Designing a minibinder for a Noviherbaspirillum universal stress protein

Target, a universal stress protein from Noviherbaspirillum: MNAGPARFRTLLVPVDGSPLSDKALAAAIAFAQPLHAKVIALAVAEPYPESLAPVSEEFNDRAMARARGHVGQAERLLHEAGLTCDGYCVASYEPHREILDTARRLGSDAIFIGLHGGDPLGRFFFGSQAQKVLAYSPVPVMVLR

Starting binder: RRFRNASLISFDLTPEEIRDFFNNAFDAIRRFFDRRRNDRGNLSFIFSFRNGDFLYVFILDEDGDLYIYAIRDEDVLERVSFLLPD

The predicted pose of the binder on its target:
């Protein structure tokens, strides 16, 4: 007989180095520890349009390198918390779709996401990606603000 | 609609699972913020899940007030954008 619930064994946390994504990761860690849940860190690098190559190629390489850095940092924190973790970096023009597709593909039971991420313009479009994740997610979503 | 209708394929939670998720999420957020000195009014979050044809959205604000919405699938994008200020 299972001593705990059959659900909430795998949490997905989009990470982008922003303060709110850091809050979401910390909340996921606190949620996961008593449940011994696995945490998946996902960083989505938004590419420059292909029509701007070769400028877009260098920009996209640097964006992917930052994404790998964010995942690496998340994995270190998850490891220090004693949690099983995996990290993924993906390029996509629509981060919310990639977040949802990854959750479905990897069988994530919940998504922990910051209300808005690190926008290069510094304005943070108030949760347009988080709004879409919340609106379309087949699993529970925790939004940190 | 940009997505296939994923909301119809999602698993529904039992009332016990909803209560357990909410209580675990609330406890986790509370433990996180109790360890930070400048987090006054930061015990706030939004929690959502689908059940049937509705998206349920729970909003715990910084004053500790809890708001609960049940949003039909066809209204979700409009209502969610309205509920997430800032």
């Amino acid at each position: 007989m299972n001593a705990g619930p059959a659900r909430f064994r795998t949490l997905l946390v989009p990470v982008d180095g922003s303060p709110l994504s850091d809050k979401a990761l910390a909340a996921a860690i606190a949620f996961a520890q008593p449940l011994h849940a696995k945490v998946i860190a996902l960083a989505v690098a938004e590419p420059y349009p292909e029509s701007l190559a070769p400028v877009s190629e260098e920009f996209n390489d640097r964006a992917m390198a930052r994404a790998r850095g964010h995942v690496g940092q998340a994995e270190r924190l998850l490891h220090e918390a004693g949690l099983t973790c995996d990290g993924y970096c993906v390029a996509s023009y629509e981060p919310h779709r990639e977040i949802l597709d990854t959750a479905r593909r990897l069988g994530s039971d919940a998504i922990f996401i910051g209300l808005h991420g690190g926008d290069p313009l510094g304005r943070f479009f108030f949760g347009s990606q988080a709004q879409k994740v919340l609106a379309y997610s087949p699993v529970p979503v925790m939004v940190l603000r | 609609r940009r997505f296939r209708n994923a909301s119809l394929i999602s698993f529904d939670l039992t009332p016990e699972e909803i209560r357990d998720f909410f209580n675990n999420a609330f406890d986790a957020i509370r433990r996180f913020f109790d360890r930070r000195r400048n987090d006054r009014g930061n015990l706030s979050f939004i929690f959502s899940f689908r059940n049937g044809d509705f998206l349920y959205v729970f909003i715990l604000d910084e004053d500790g007030d809890l708001y609960i919405y049940a949003i039909r699938d066809e209204d979700v994008l409009e209502r969610v954008s309205f509920l997430l200020p800032d």

All structures and outcomes here are computed predictions, not experimental measurements.

1. Problem: Is the binder variant S10D+V76A predicted to bind more poorly than the starting design, our first reference? Solution: No, it is predicted to bind far better and becomes the reference. In helix 2, the smaller A76 still rests on target A135, while binder L77 gains contacts with target K132 and A135. Alanine may let the helix settle closer, but its effect cannot be separated from that of loop residue D10, which has no lasting contact.

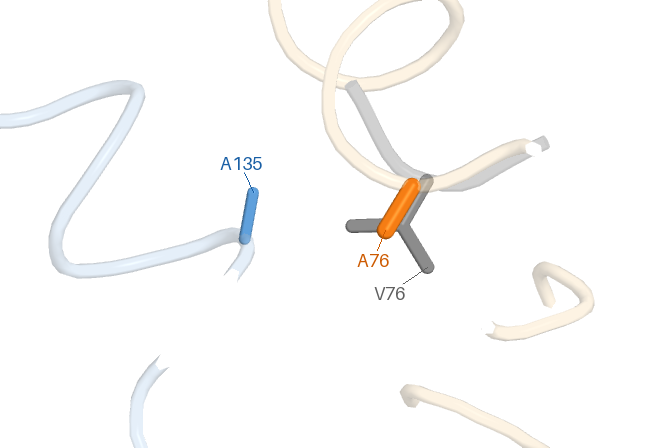
V76A beside target A135, with the old side chain gray, the new one orange and the target blue. Throughout, dashed lines are the polar contacts of just the one model drawn; the discussion ignores those that don't recur across predictions.

2. Problem: Would L13K+F32Y disrupt modelled binding? Solution: No, it enhances predicted binding, and both mutations are kept. In helix 1, Y32 retains phenylalanine's contact with target A26 and adds A30. Loop residue K13 gives up leucine's contacts with target R7 and F8, perhaps because lysine prefers solvent to a neighbouring arginine.

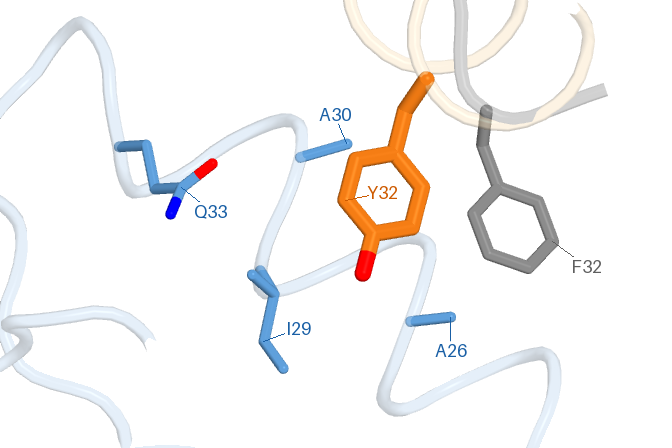
F32Y with target A26, I29, A30 and Q33.

3. Problem: Predict the outcome of I29Y+L77M on complex formation. Solution: It is predicted to be strongly disfavoured, so the reference stands. Binder position 29 in helix 1 moves from target A27 to M142 and L144, and binder F33 loses target A26. M77 keeps leucine's partners and adds target Q131. Tyrosine may be too bulky here, despite the new contacts.

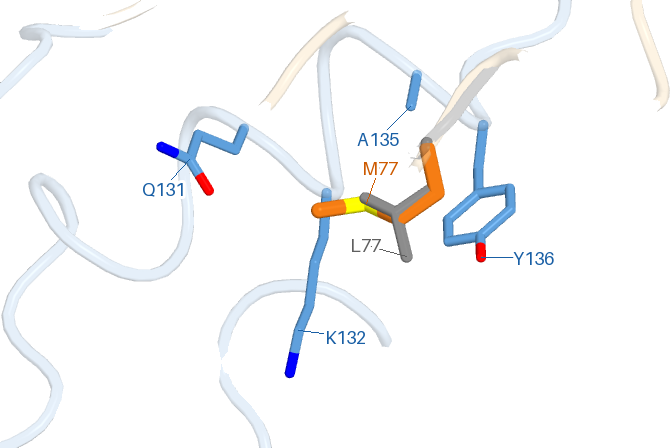
L77M with target Q131, K132, A135 and Y136.

4. Problem: What would you expect from F47E+L77R? Solution: Expect much weaker binding; the variant cannot be placed reliably on the target and is dropped. In the reference, F47 in strand 1 lies against target M142, and L77 against target K132, A135 and Y136. Burying charges at these hydrophobic positions is probably costly.

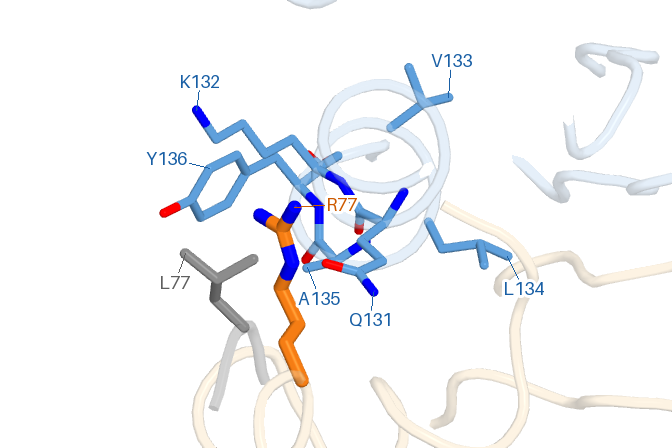
L77R overlaid on the reference pose, with target Q131 through Y136.

5. Problem: Does F47L+L55K bring about stronger predicted binding? Solution: No, predicted binding weakens, and neither mutation is kept. L47 still meets target M142. In strand 2, K55 replaces a marginal leucine contact with hydrogen bonds to the target backbone at L134 and S137, but binder R50 loses its bonds to target A135 and S137. Either that exchange or the smaller side chain at 47 could be responsible.

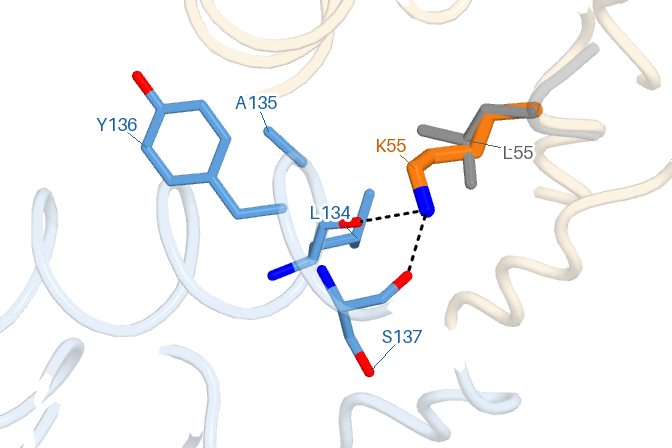
L55K with target L134 through S137.

6. Problem: Can Y32R+V80D out-bind the reference in the model? Solution: No, it is predicted to fall far short, with no dependable bound arrangement, and is discarded. Binder V80 in helix 2 normally covers target Q131, L134 and A135, while binder Y32 covers target A26 and A30. Charges probably suit these largely nonpolar patches poorly, especially the short aspartate.

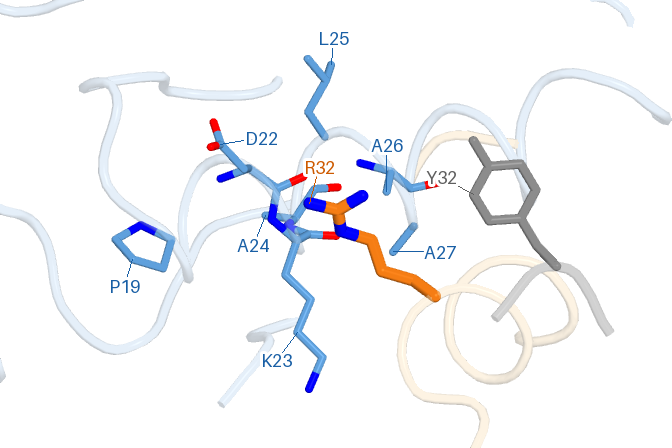
Y32R overlaid on the reference pose, near target K23, A26 and A27.

7. Problem: Is F45W+L84D a poorer predicted binder than the reference? Solution: Yes, it is predicted to be much poorer and is set aside. W45 in strand 1 touches target M142 and L144 just as phenylalanine does, adding bulk without new partners. The binder's loop at position 84 loses its backbone hydrogen bond to target Q131, which may also contribute.

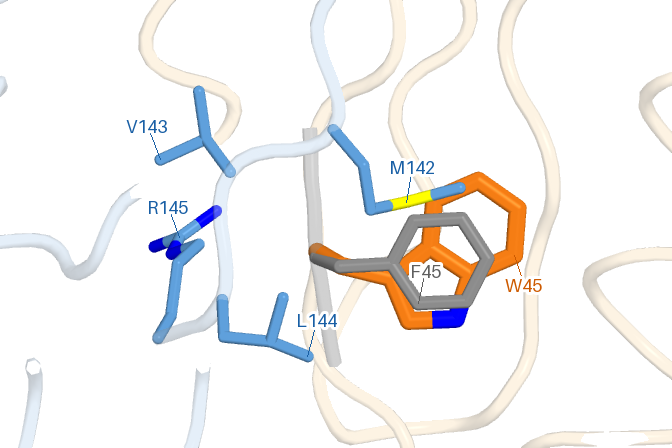
F45W with target M142 through R145.

8. Problem: Would F33L+R50N disrupt modelled binding? Solution: Yes, predicted binding is severely disrupted, and the reference stays. L33 in helix 1 loses the ring's contacts with target K23, A26 and A27. N50 in strand 1 only grazes the target, without arginine's hydrogen bonds to the backbone of A135 and S137. Both replacements may simply be too short.

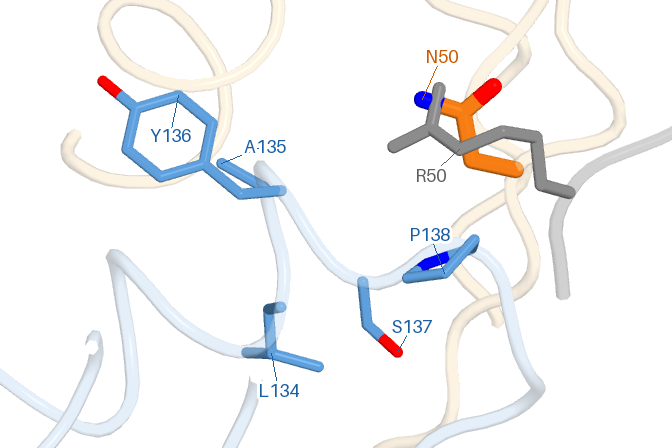
R50N with target L134 through P138.

9. Problem: Predict the outcome of D20E+F21I+D61E on complex formation. Solution: It is predicted to be heavily disfavoured, and nothing carries forward. In helix 1, I21 loses phenylalanine's contacts with target F8, F31 and P140, and the binder shifts. That loss plausibly outweighs a new salt bridge from E61 in strand 2 to target R145. Binder position 20 has no stable contact either way.

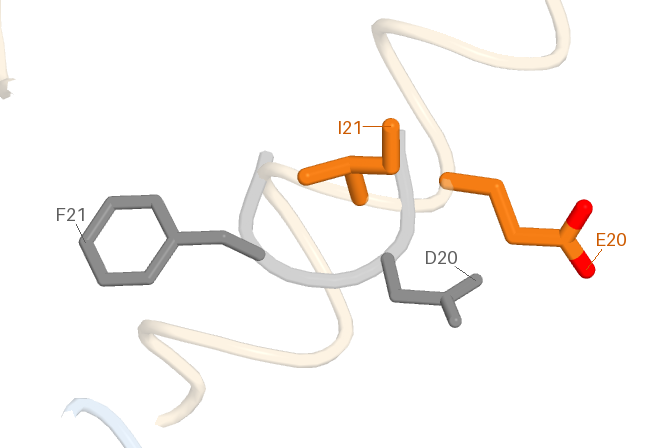
F21I and D20E, with the reference binder overlaid on the variant's pose.

10. Problem: What would you expect from S44Y+I59F? Solution: Expect much weaker binding, leaving the reference in place. Loop residue Y44 leans on target R145 instead of hydrogen bonding to it, and F59 in strand 2 only brushes it, as isoleucine does. The binder backbone also loses bonds from L60 to target R145 and from L84 to target Q131. Added rings seem a poor exchange for these polar links.

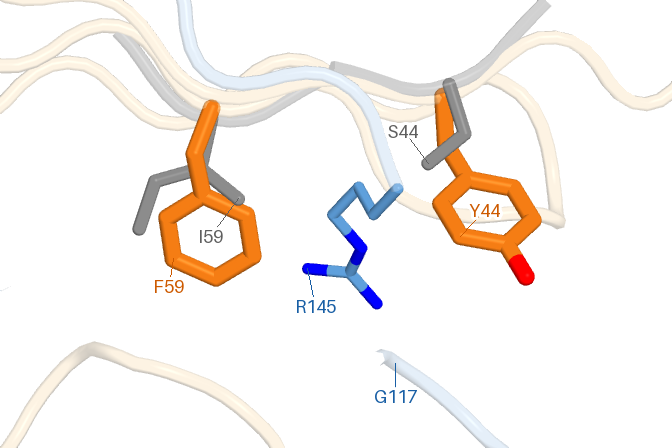
S44Y and I59F with target G117 and R145.

11. Problem: Does A28L+F47I+L55R bring about stronger predicted binding? Solution: Yes, stronger binding is predicted, and this variant becomes the reference. L28 in helix 1 turns a glancing contact into packing against target F31 and P34, while I47 keeps target M142. R55 hydrogen bonds to the target backbone at L134, A135 and S137, taking over from binder R50. Arginine's multiple donors may suit these carbonyls, though no single mutation can be credited.

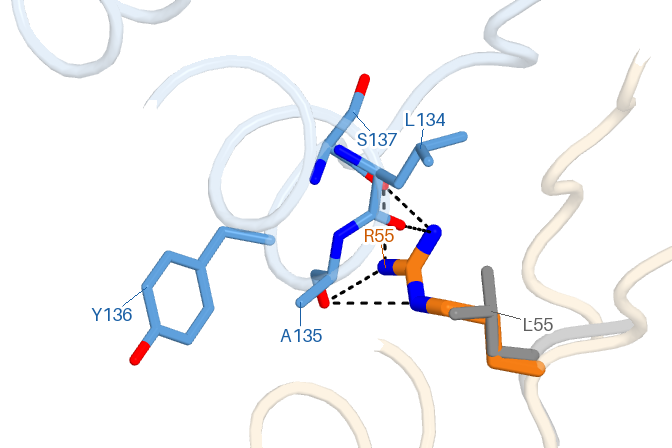
L55R with target L134 through S137.

12. Problem: Can R31F+Y32F+F33V out-bind the reference in the model? Solution: No, it is predicted to fall far short and is rejected, with no convincing placement on the target. In the reference's helix 1, R31 has no lasting contact, Y32 meets target A26, I29 and A30, and F33 meets target K23 and A26. Since earlier designs dock with F32, losing the ring at 33 is a plausible cause.

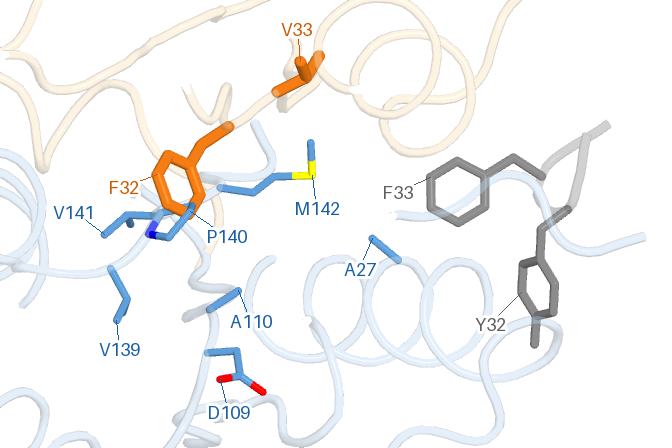
Y32F and F33V overlaid on the reference pose, with target residues including A27, P140 and M142.

13. Problem: Is L28A+Y32K+D73I a poorer predicted binder than the reference? Solution: No, it is predicted to be about equivalent, and the reference is retained. A28 meets target A30 and F31, K32 keeps only target A26, and loop residue I73 has no stable contact. New packing by binder F21 on target A110 and M142 may compensate for the trimmed contacts.

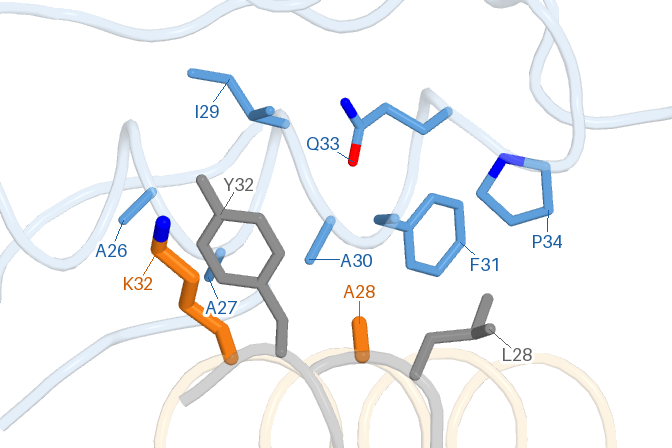
L28A and Y32K with target residues including A26, A30, F31 and P34.

14. Problem: Would N24Q+S48V disrupt modelled binding? Solution: Yes, predicted binding drops sharply, and both mutations are discarded. V48 in strand 1 keeps its backbone pairing with target V141 but lacks serine's hydrogen bond to target L134. Q24 in helix 1 stays peripheral. The binder shifts, separating its F21 from target F31 and its F33 from target K23, possibly because branched valine crowds the interface.

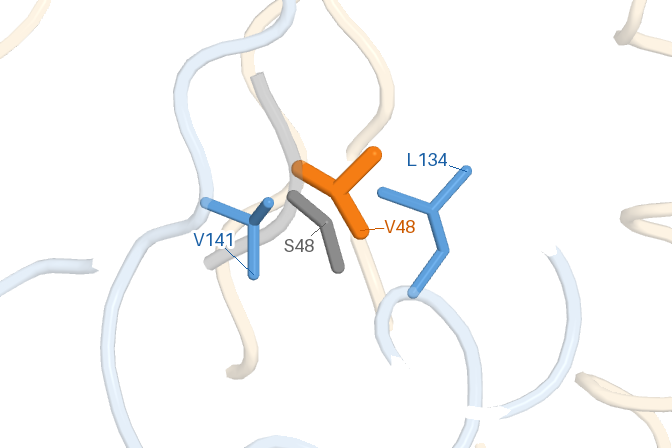
S48V with target L134 and V141.

15. Problem: Predict the outcome of K13L+R36H on complex formation. Solution: It is predicted to be strongly disfavoured, so the reference holds. Neither binder position, 13 in a loop or 36 in helix 1, touches the target consistently before or after. Binder R50 loses target P138, but the contacts do not explain so large an effect.

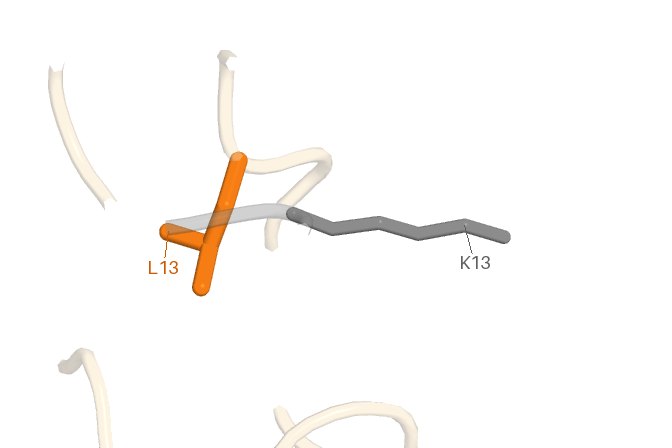
K13L, with the reference binder overlaid on the variant's pose.

16. Problem: What would you expect from S48A+F49W? Solution: Expect roughly unchanged binding; the variant is not adopted. A48 loses the hydrogen bond to target L134 but still pairs with target V141. Its strand neighbour W49 keeps target P140 and adds R7 and F8. Either the serine's bond is dispensable or the larger ring offsets its loss.

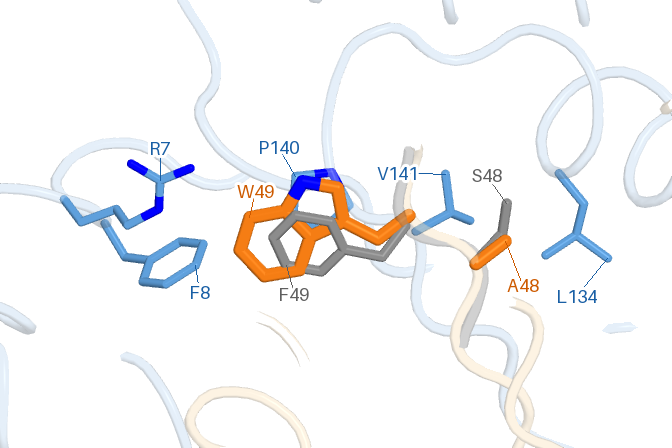
S48A and F49W with target R7, F8, L134, P140 and V141.

17. Problem: Does N51R+I59D bring about stronger predicted binding? Solution: No, predicted binding roughly matches the reference, which stays. D59 forms a salt bridge with target R145, and binder L60 regains its backbone bond to that residue. Position 51 in strand 1 remains without a steady partner. The cost of stripping water from the charges may cancel the gain.

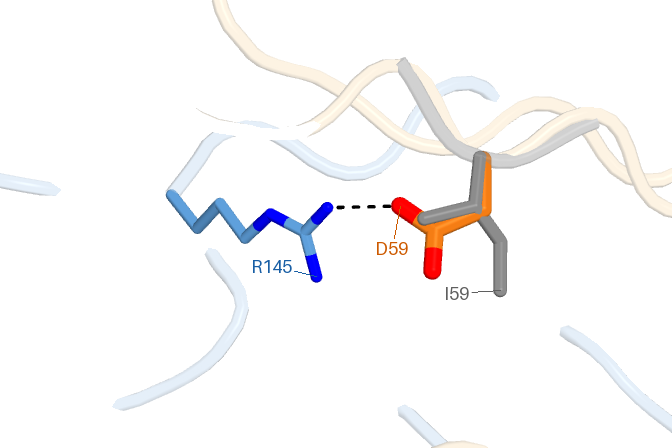
I59D with target R145.

18. Problem: Can S44Y+S48N out-bind the reference in the model? Solution: No, it is predicted to fall far short and is not kept. N48 still hydrogen bonds to target L134 but loses backbone pairing with V141, while binder Y44 pairs with target V143. The binder sits differently, suggesting that the larger side chains upset the strand alignment.

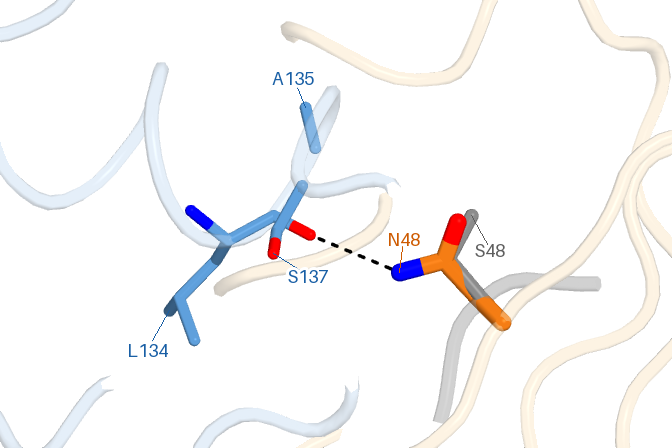
S48N with target L134, A135 and S137, the reference binder overlaid on the variant's pose.

The best predicted binder overall is variant 11, which carries S10D+L13K+A28L+F32Y+F47I+L55R+V76A. It has a confidently modelled interface and is expected to bind far better than the start.

Final binder: RRFRNASLIDFDKTPEEIRDFFNNAFDLIRRYFDRRRNDRGNLSFIISFRNGDFRYVFILDEDGDLYIYAIRDEDALERVSFLLPD

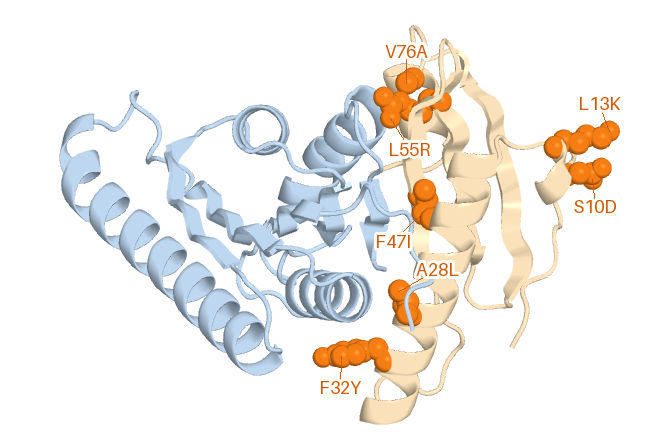
The final complex, with the target pale blue, the binder pale orange and the mutated side chains as orange spheres.

The predictions favour a binder strand that pairs through I46 and S48 with the target backbone at V143 and V141. Binder position 48 does best small, as serine or alanine, with hydrophobic residues at 45, 47 and 49 covering target M142 and P140. In helix 1, they favour aromatic F21 against target F8, F31 and P140, aromatic F33 against target K23 and A26, and isoleucine at 29, while 28 and 32 allow some variety. Around target L134 and A135, they favour a binder with arginine at 55 to bond to the backbone, a small residue at 76, and aliphatic L77 and V80.

The predictions argue against charges at binder positions 47, 77 and 80, smaller residues at 21 and 33, and extra bulk at 29, 44, 45 and 48. New salt bridges to target R145 come with no net predicted gain. Because every variant combines mutations, each of these preferences remains an inference.